User: Here is a minibinder for the RNA polymerase subunit Rpo6 of a Nitrososphaeria archaeon. How does it sit?

Target: MSEDPYRTRPLTRYEKARIIAGRALQLALGAFPLVPVKPDDTPIEIAKREFEAGVLPIIIRRRRPDGSYVDIPLKDLLKPIEEVA

Starting binder: SKKTFKEKLEELVNSIFESLRKRVEFSENKEEKLETLNFFEEILKAILERVDKGEVSHKDLIKIFKVLKQVLKEVMGEDFDEEKFDKEVEKILN

The two are predicted to dock like this:
Amino acid sequence: MSEDPYRTRPLTRYEKARIIAGRALQLALGAFPLVPVKPDDTPIEIAKREFEAGVLPIIIRRRRPDGSYVDIPLKDLLKPIEEVA
Amino acid sequence: SKKTFKEKLEELVNSIFESLRKRVEFSENKEEKLETLNFFEEILKAILERVDKGEVSHKDLIKIFKVLKQVLKEVMGEDFDEEKFDKEVEKILN
Repeated sequence: MSEDPYRTRPLTRYEKARIIAGRALQLALGAFPLVPVKPDDTPIEIAKREFEAGVLPIIIRRRRPDGSYVDIPLKDLLKPIEEVA
Repeated sequence: SKKTFKEKLEELVNSIFESLRKRVEFSENKEEKLETLNFFEEILKAILERVDKGEVSHKDLIKIFKVLKQVLKEVMGEDFDEEKFDKEVEKILN
């Protein structure tokens, strides 16, 4: 059974930035935080904490060269180091 | 006649992203950077459509451009002129 590299490769920094930025903009516009908020948190700090906690219910879509798509739950790309070991 | 606030914001967004696209033209990872810039510009323009409806306050816009600045600084690195960005935003939101 072979694994699809578009499904298994780690998030790129650009994918991560787009996820965090999109969420931070929602928070800036009044979305409820999914994690505890500190008094001086910026929307980006909250979004990063949400990202690291794995609570964002987001599906990542990646486009293969043939034009087809792969949809991967974000949680599947945020596996802990213990699982890898 | 004077431009509306929304029109000034649209011009700001267009100017910022046009400048950034020119800066990344010869950059490493050009295609990923361009995809990311297109993503942000699309979201910002959608937010600006809500300004006319009264759904986005002046304070909201300040927060939005702070988020944009932080993300662009992180993603674009040396391609991002932070001082130019700050001056352009201050002229419209100050």

Reply: Binder helices 2 and 3 lie against a largely hydrophobic helical surface, covering target A21, A24, L25, L29, P43 and I44. At one end, polar binder residues meet target Y14 and R18. All structures and binding effects here are computed from a model's assessment of the interface, not measured.

User: Binder D60 rests against target L29. What does D60Q do?

Reply: It ranks better and becomes the parent sequence. Q60 keeps the contact and hydrogen-bonds to the backbone of target L29, probably because glutamine reaches farther and can donate a hydrogen bond. Binder F40 also gains target R18 and L25, and binder V67 gains target A21.

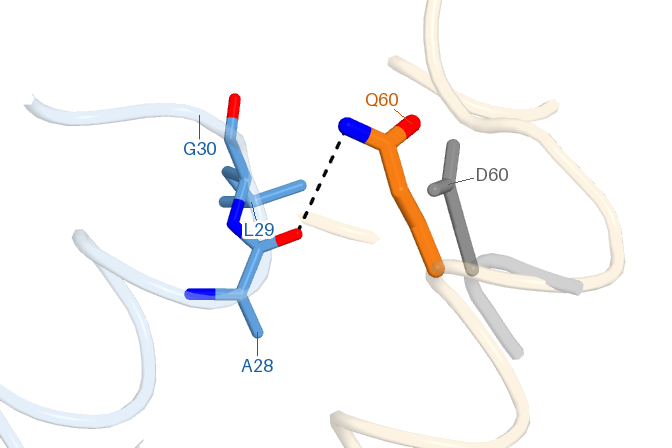
D60Q near target A28, L29 and G30, with the old side chain gray, the new one orange and target residues blue. The close-ups each come from a single predicted structure, whose polar contacts are dashed; a bond that most other predictions lack is treated as absent in the text.

User: And F40H+K63M? F40 covers target R18, A21 and L25, while K63 touches target A28.

Reply: Predicted affinity is far lower. H40 loses target L25, though M63 adds target P43. A polar ring may suit this hydrophobic patch poorly, but the two effects cannot be separated.

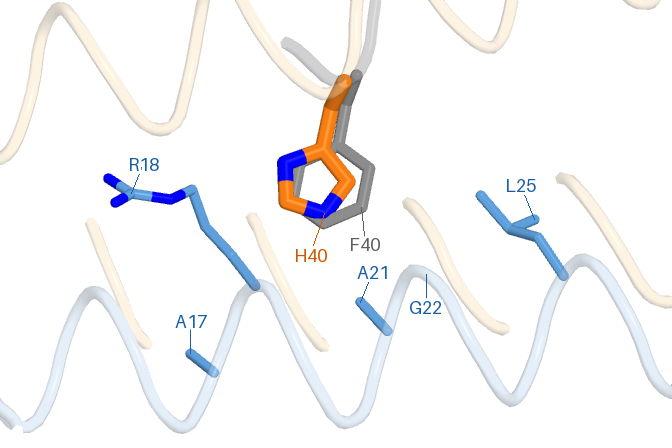
F40H beside target A17, R18, A21, G22 and L25.

User: V75 leans on target Y14. How does V75A fare?

Reply: It underperforms in silico. A75 hardly reaches the tyrosine, and a hydrogen bond from binder N29 to that residue disappears. Alanine seems too short to support the ring.

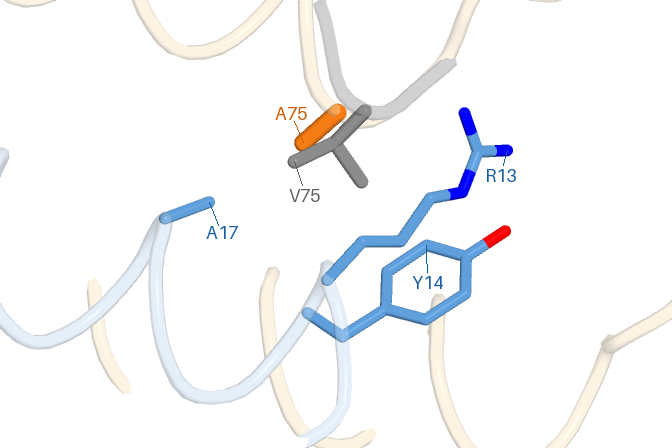
V75A with target R13, Y14 and A17.

User: What about I47G, where the isoleucine meets target L29?

Reply: This candidate ranks worse. Glycine only grazes target L29, which also loses its contact with binder V56 and its hydrogen bond with binder Q60. Despite new salt bridges to target R63, removing the side chain apparently loosens this cluster, and glycine may also weaken the helix.

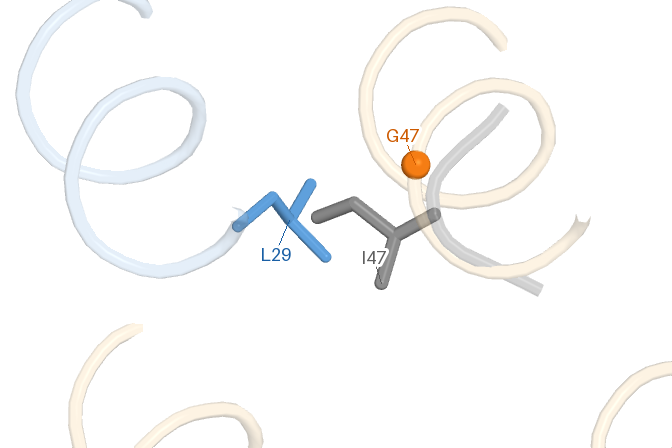
I47G near target L29, with the old binder overlaid on the new pose.

User: E32 touches target Y14 and forms a salt bridge with target R18, and V71 contacts target A21. What follows from E32K+V71F?

Reply: The pair is predicted to bind more weakly. F71 adds target A17, but K32 gives up the salt bridge and sits near target R9, another positive charge. The charge reversal is a plausible cause, though the bulky phenylalanine could contribute.

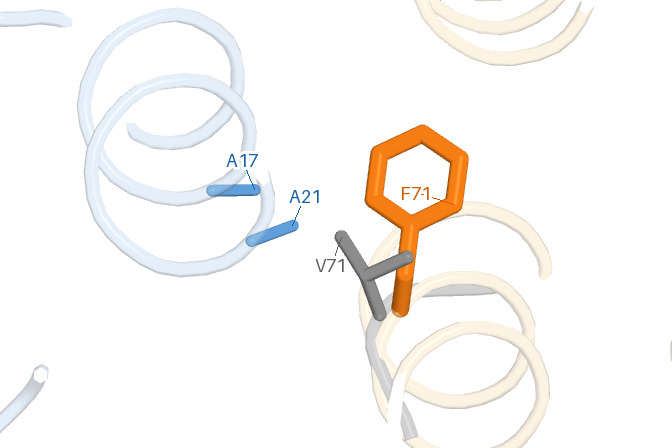
V71F against target A17 and A21.

User: How about V56L+V67L? V56 touches target L29, and V67 nestles among target A21, A24, L25 and P43.

Reply: It ranks far worse. L56 makes little contact with target L29, and L67 retains only target A24. Both substitutions stay hydrophobic, so shape is the likely problem, with neither singled out.

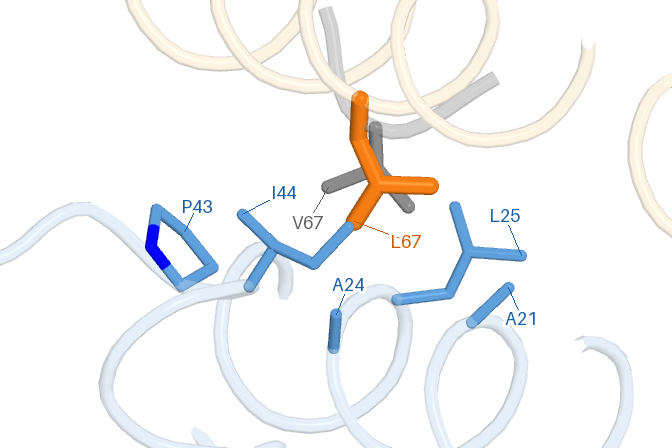
V67L among target A21, A24, L25, P43 and I44.

User: K33 lies against target Y14, and T36 hydrogen-bonds to target R18. What happens with K33E+T36V?

Reply: Predicted affinity is lower. E33 gains a hydrogen bond to target Y14, while V36 touches target Y14 and R18 but has no hydroxyl to bond with the arginine. That loss may outweigh the gain, although neither substitution is tested alone.

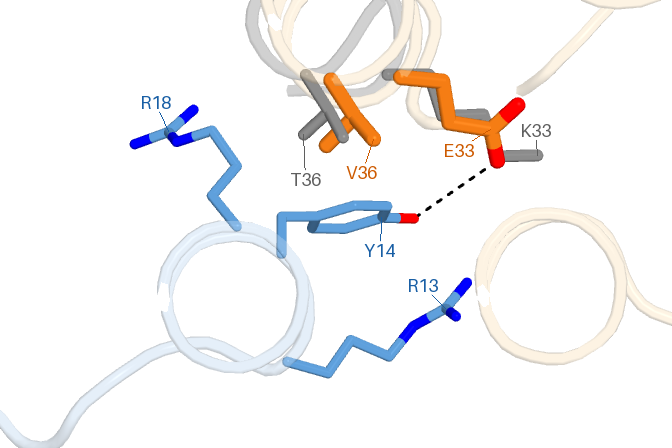
K33E+T36V beside target R13, Y14 and R18.

User: What if E32Y replaces the glutamate that contacts target Y14 and R18?

Reply: The candidate is predicted to bind far more weakly. Y32 still touches target Y14, but the salt bridge is gone. Together with the lysine variant, this suggests that negative charge matters here.

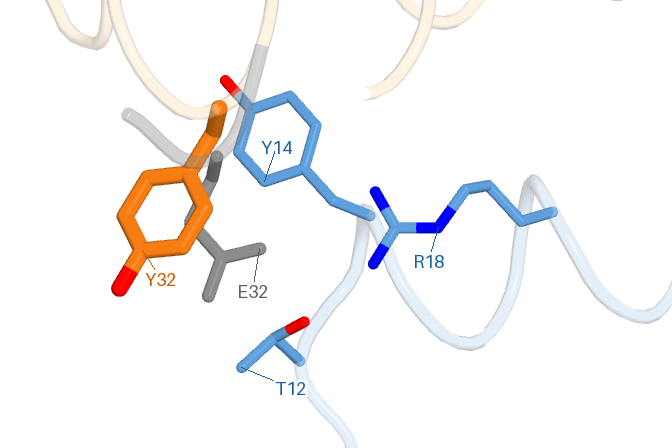
E32Y near target T12, Y14 and R18.

User: Back at V75, next to target Y14, what does V75Y give?

Reply: It ranks worse. Y75 contacts target A17 instead of Y14, while binder F40 loses target L25 and binder V67 loses target A21. With alanine also falling short, this spot seems to suit a medium-sized side chain that stays on the target's ring.

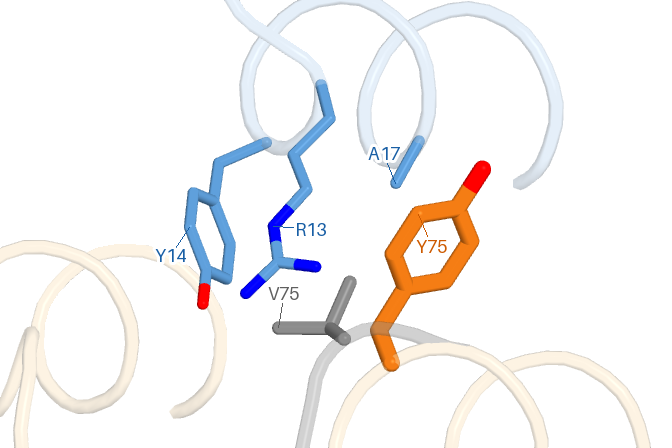
V75Y with target R13, Y14 and A17.

User: And I47G+Q70E? I47 contacts target L29, and Q70 contacts target I44.

Reply: This underperforms the parent sequence in silico. E70 keeps its contact, but the cluster around target L29 loosens again. Since I47G alone also ranks worse, the glycine could account for the result.

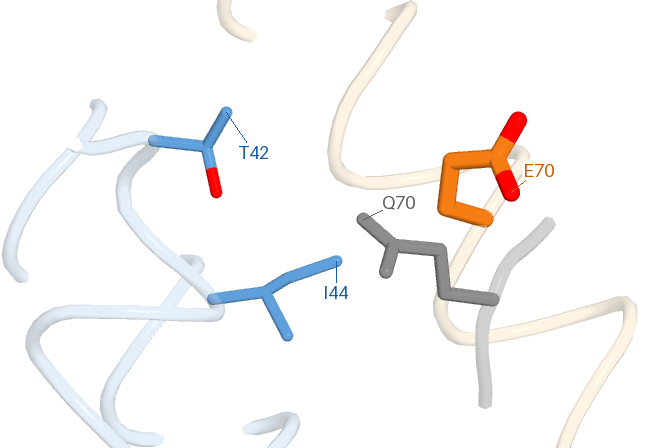
Q70E beside target T42 and I44.

User: What does V67M+V71A do? V67 meets target A21, A24, L25 and P43, and V71 meets target A21.

Reply: Weaker binding is predicted. M67 trades target P43 for I44, and A71 scarcely reaches target A21. A target alanine leaves room for the binder to fill, so shrinking position 71 may leave a gap, though methionine could share the responsibility.

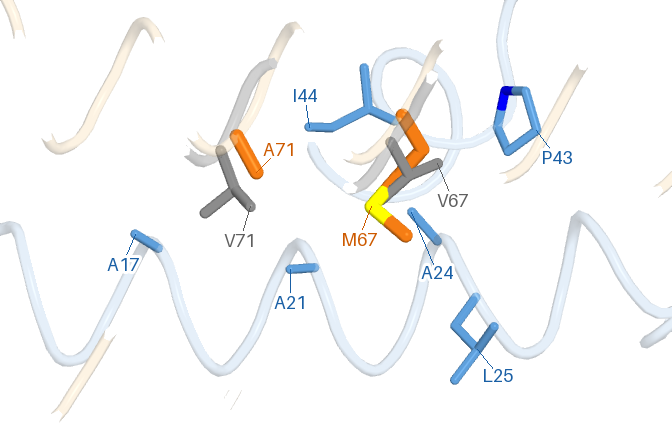
V67M+V71A among target A17, A21, A24, L25, P43 and I44.

User: F40 spans target R18, A21 and L25. How does F40Q compare?

Reply: It ranks far worse. Q40 only brushes all three. As the sole substitution, it points to the value of a broad nonpolar ring here, consistent with the histidine variant.

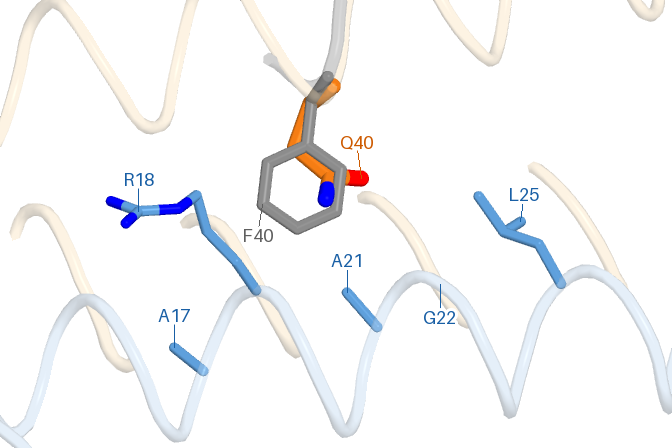
F40Q facing target A17, R18, A21, G22 and L25.

User: What about N29D+V67I? Binder N29 touches and hydrogen-bonds to target Y14, and V67 sits against target A21, A24, L25 and P43.

Reply: Predicted affinity is higher, and this becomes the parent sequence. D29 preserves both interactions, and I67 keeps valine's partners while adding target I44. Binder Q60 now hydrogen-bonds to the backbone of target A28 rather than L29.

Unlike leucine or methionine, isoleucine shares valine's branching near the backbone, which may preserve the fit while extending it. Aspartate may also suit the nearby target arginines, so neither substitution gets sole credit.

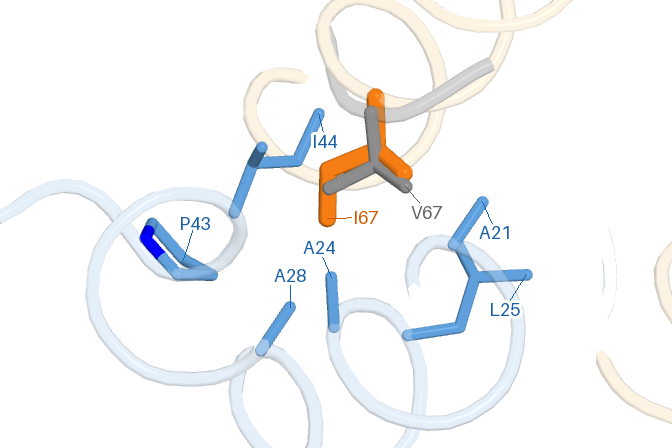
V67I among target A21, A24, L25, A28, P43 and I44.

User: E90 and I92, in binder helix 4, have no lasting target contact. What does E90K+I92V do?

Reply: The ranking is essentially unchanged. Neither new residue engages the target, which probably explains why. The parent sequence stays.

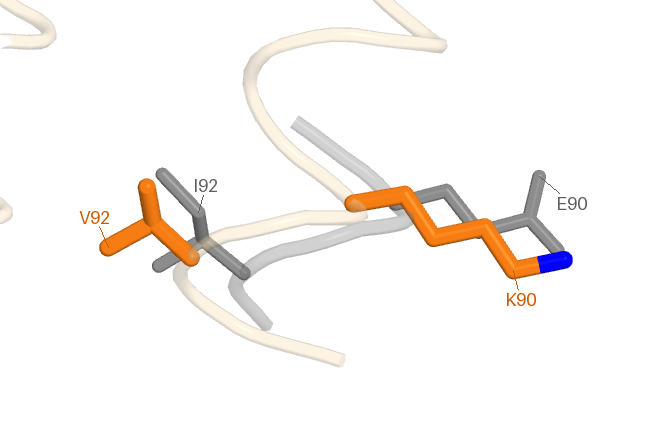
E90K+I92V, with no target residue close enough to show.

User: And D52E+E74T? D52 makes no consistent contact, and E74 now just grazes target R13.

Reply: Predicted affinity is about level, so the pair is not kept. E52 stays clear of the target and T74 is as marginal as the glutamate, suggesting that both positions are peripheral.

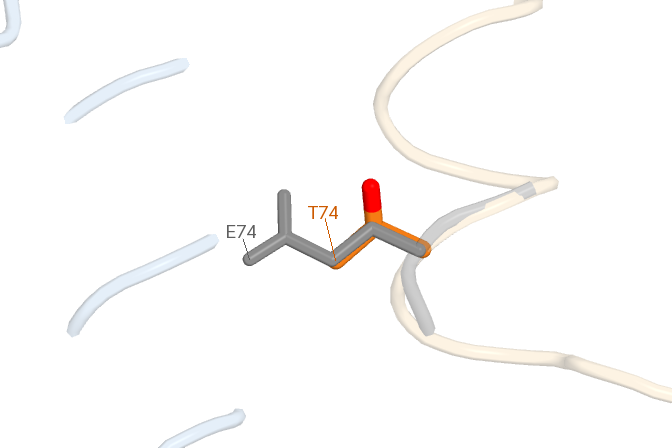
E74T, with no target residue near enough to be drawn.

User: F39 lies on target R18, and I64 touches target L25 and L29. How does F39N+I64V fare?

Reply: It ranks about the same and is not adopted. N39 still contacts target R18, while V64 keeps only target L25. Several other contacts are lost, but binder I47 gains target L25 and binder E74 forms a salt bridge with target K48, which may compensate.

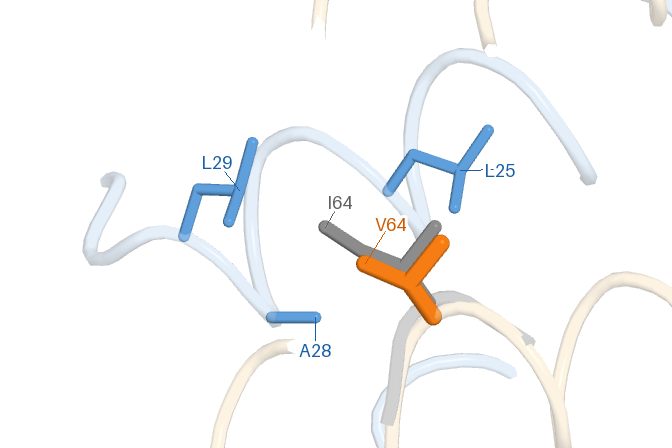
I64V beside target L25, A28 and L29.

User: Which design ranks best overall, and what does this target want?

Reply: The best carries N29D+D60Q+V67I. It ranks far better than the start, and its interface is predicted with confidence.

Final binder: SKKTFKEKLEELVNSIFESLRKRVEFSEDKEEKLETLNFFEEILKAILERVDKGEVSHKQLIKIFKILKQVLKEVMGEDFDEEKFDKEVEKILN

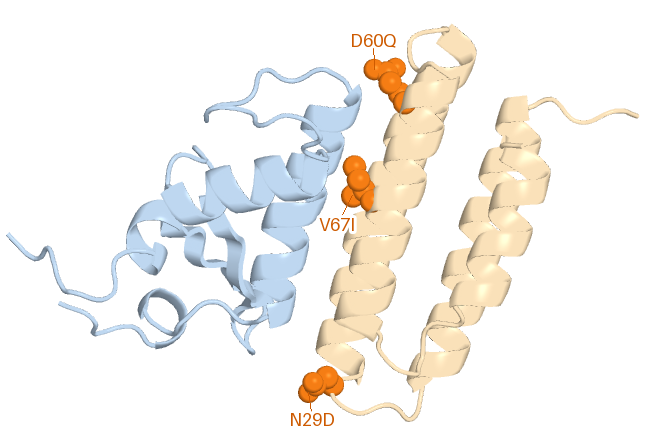
The final complex, with the target pale blue, the binder pale orange and side chains that differ from the start as orange spheres.

The predictions favor a closely fitted hydrophobic center. Binder F40 supplies an aromatic ring over target R18, A21 and L25, with branched I67 and V71 filling in around the target's alanines. Binder I47, V56 and I64 enclose target L29, and Q60 offers a hydrogen bond to the nearby target backbone.

Around target Y14 and R18, they favor valine at binder position 75, hydrogen-bonding residues at 29 and 36, and glutamate at 32, although binder E35 holds the salt bridge to target R18 in the final model.

They disfavor glutamine at binder position 40, glycine at 47, tyrosine at 32, and alanine or tyrosine at 75. On evidence from paired substitutions only, it also seems best to avoid histidine at 40, lysine at 32, and leucine or methionine at 67.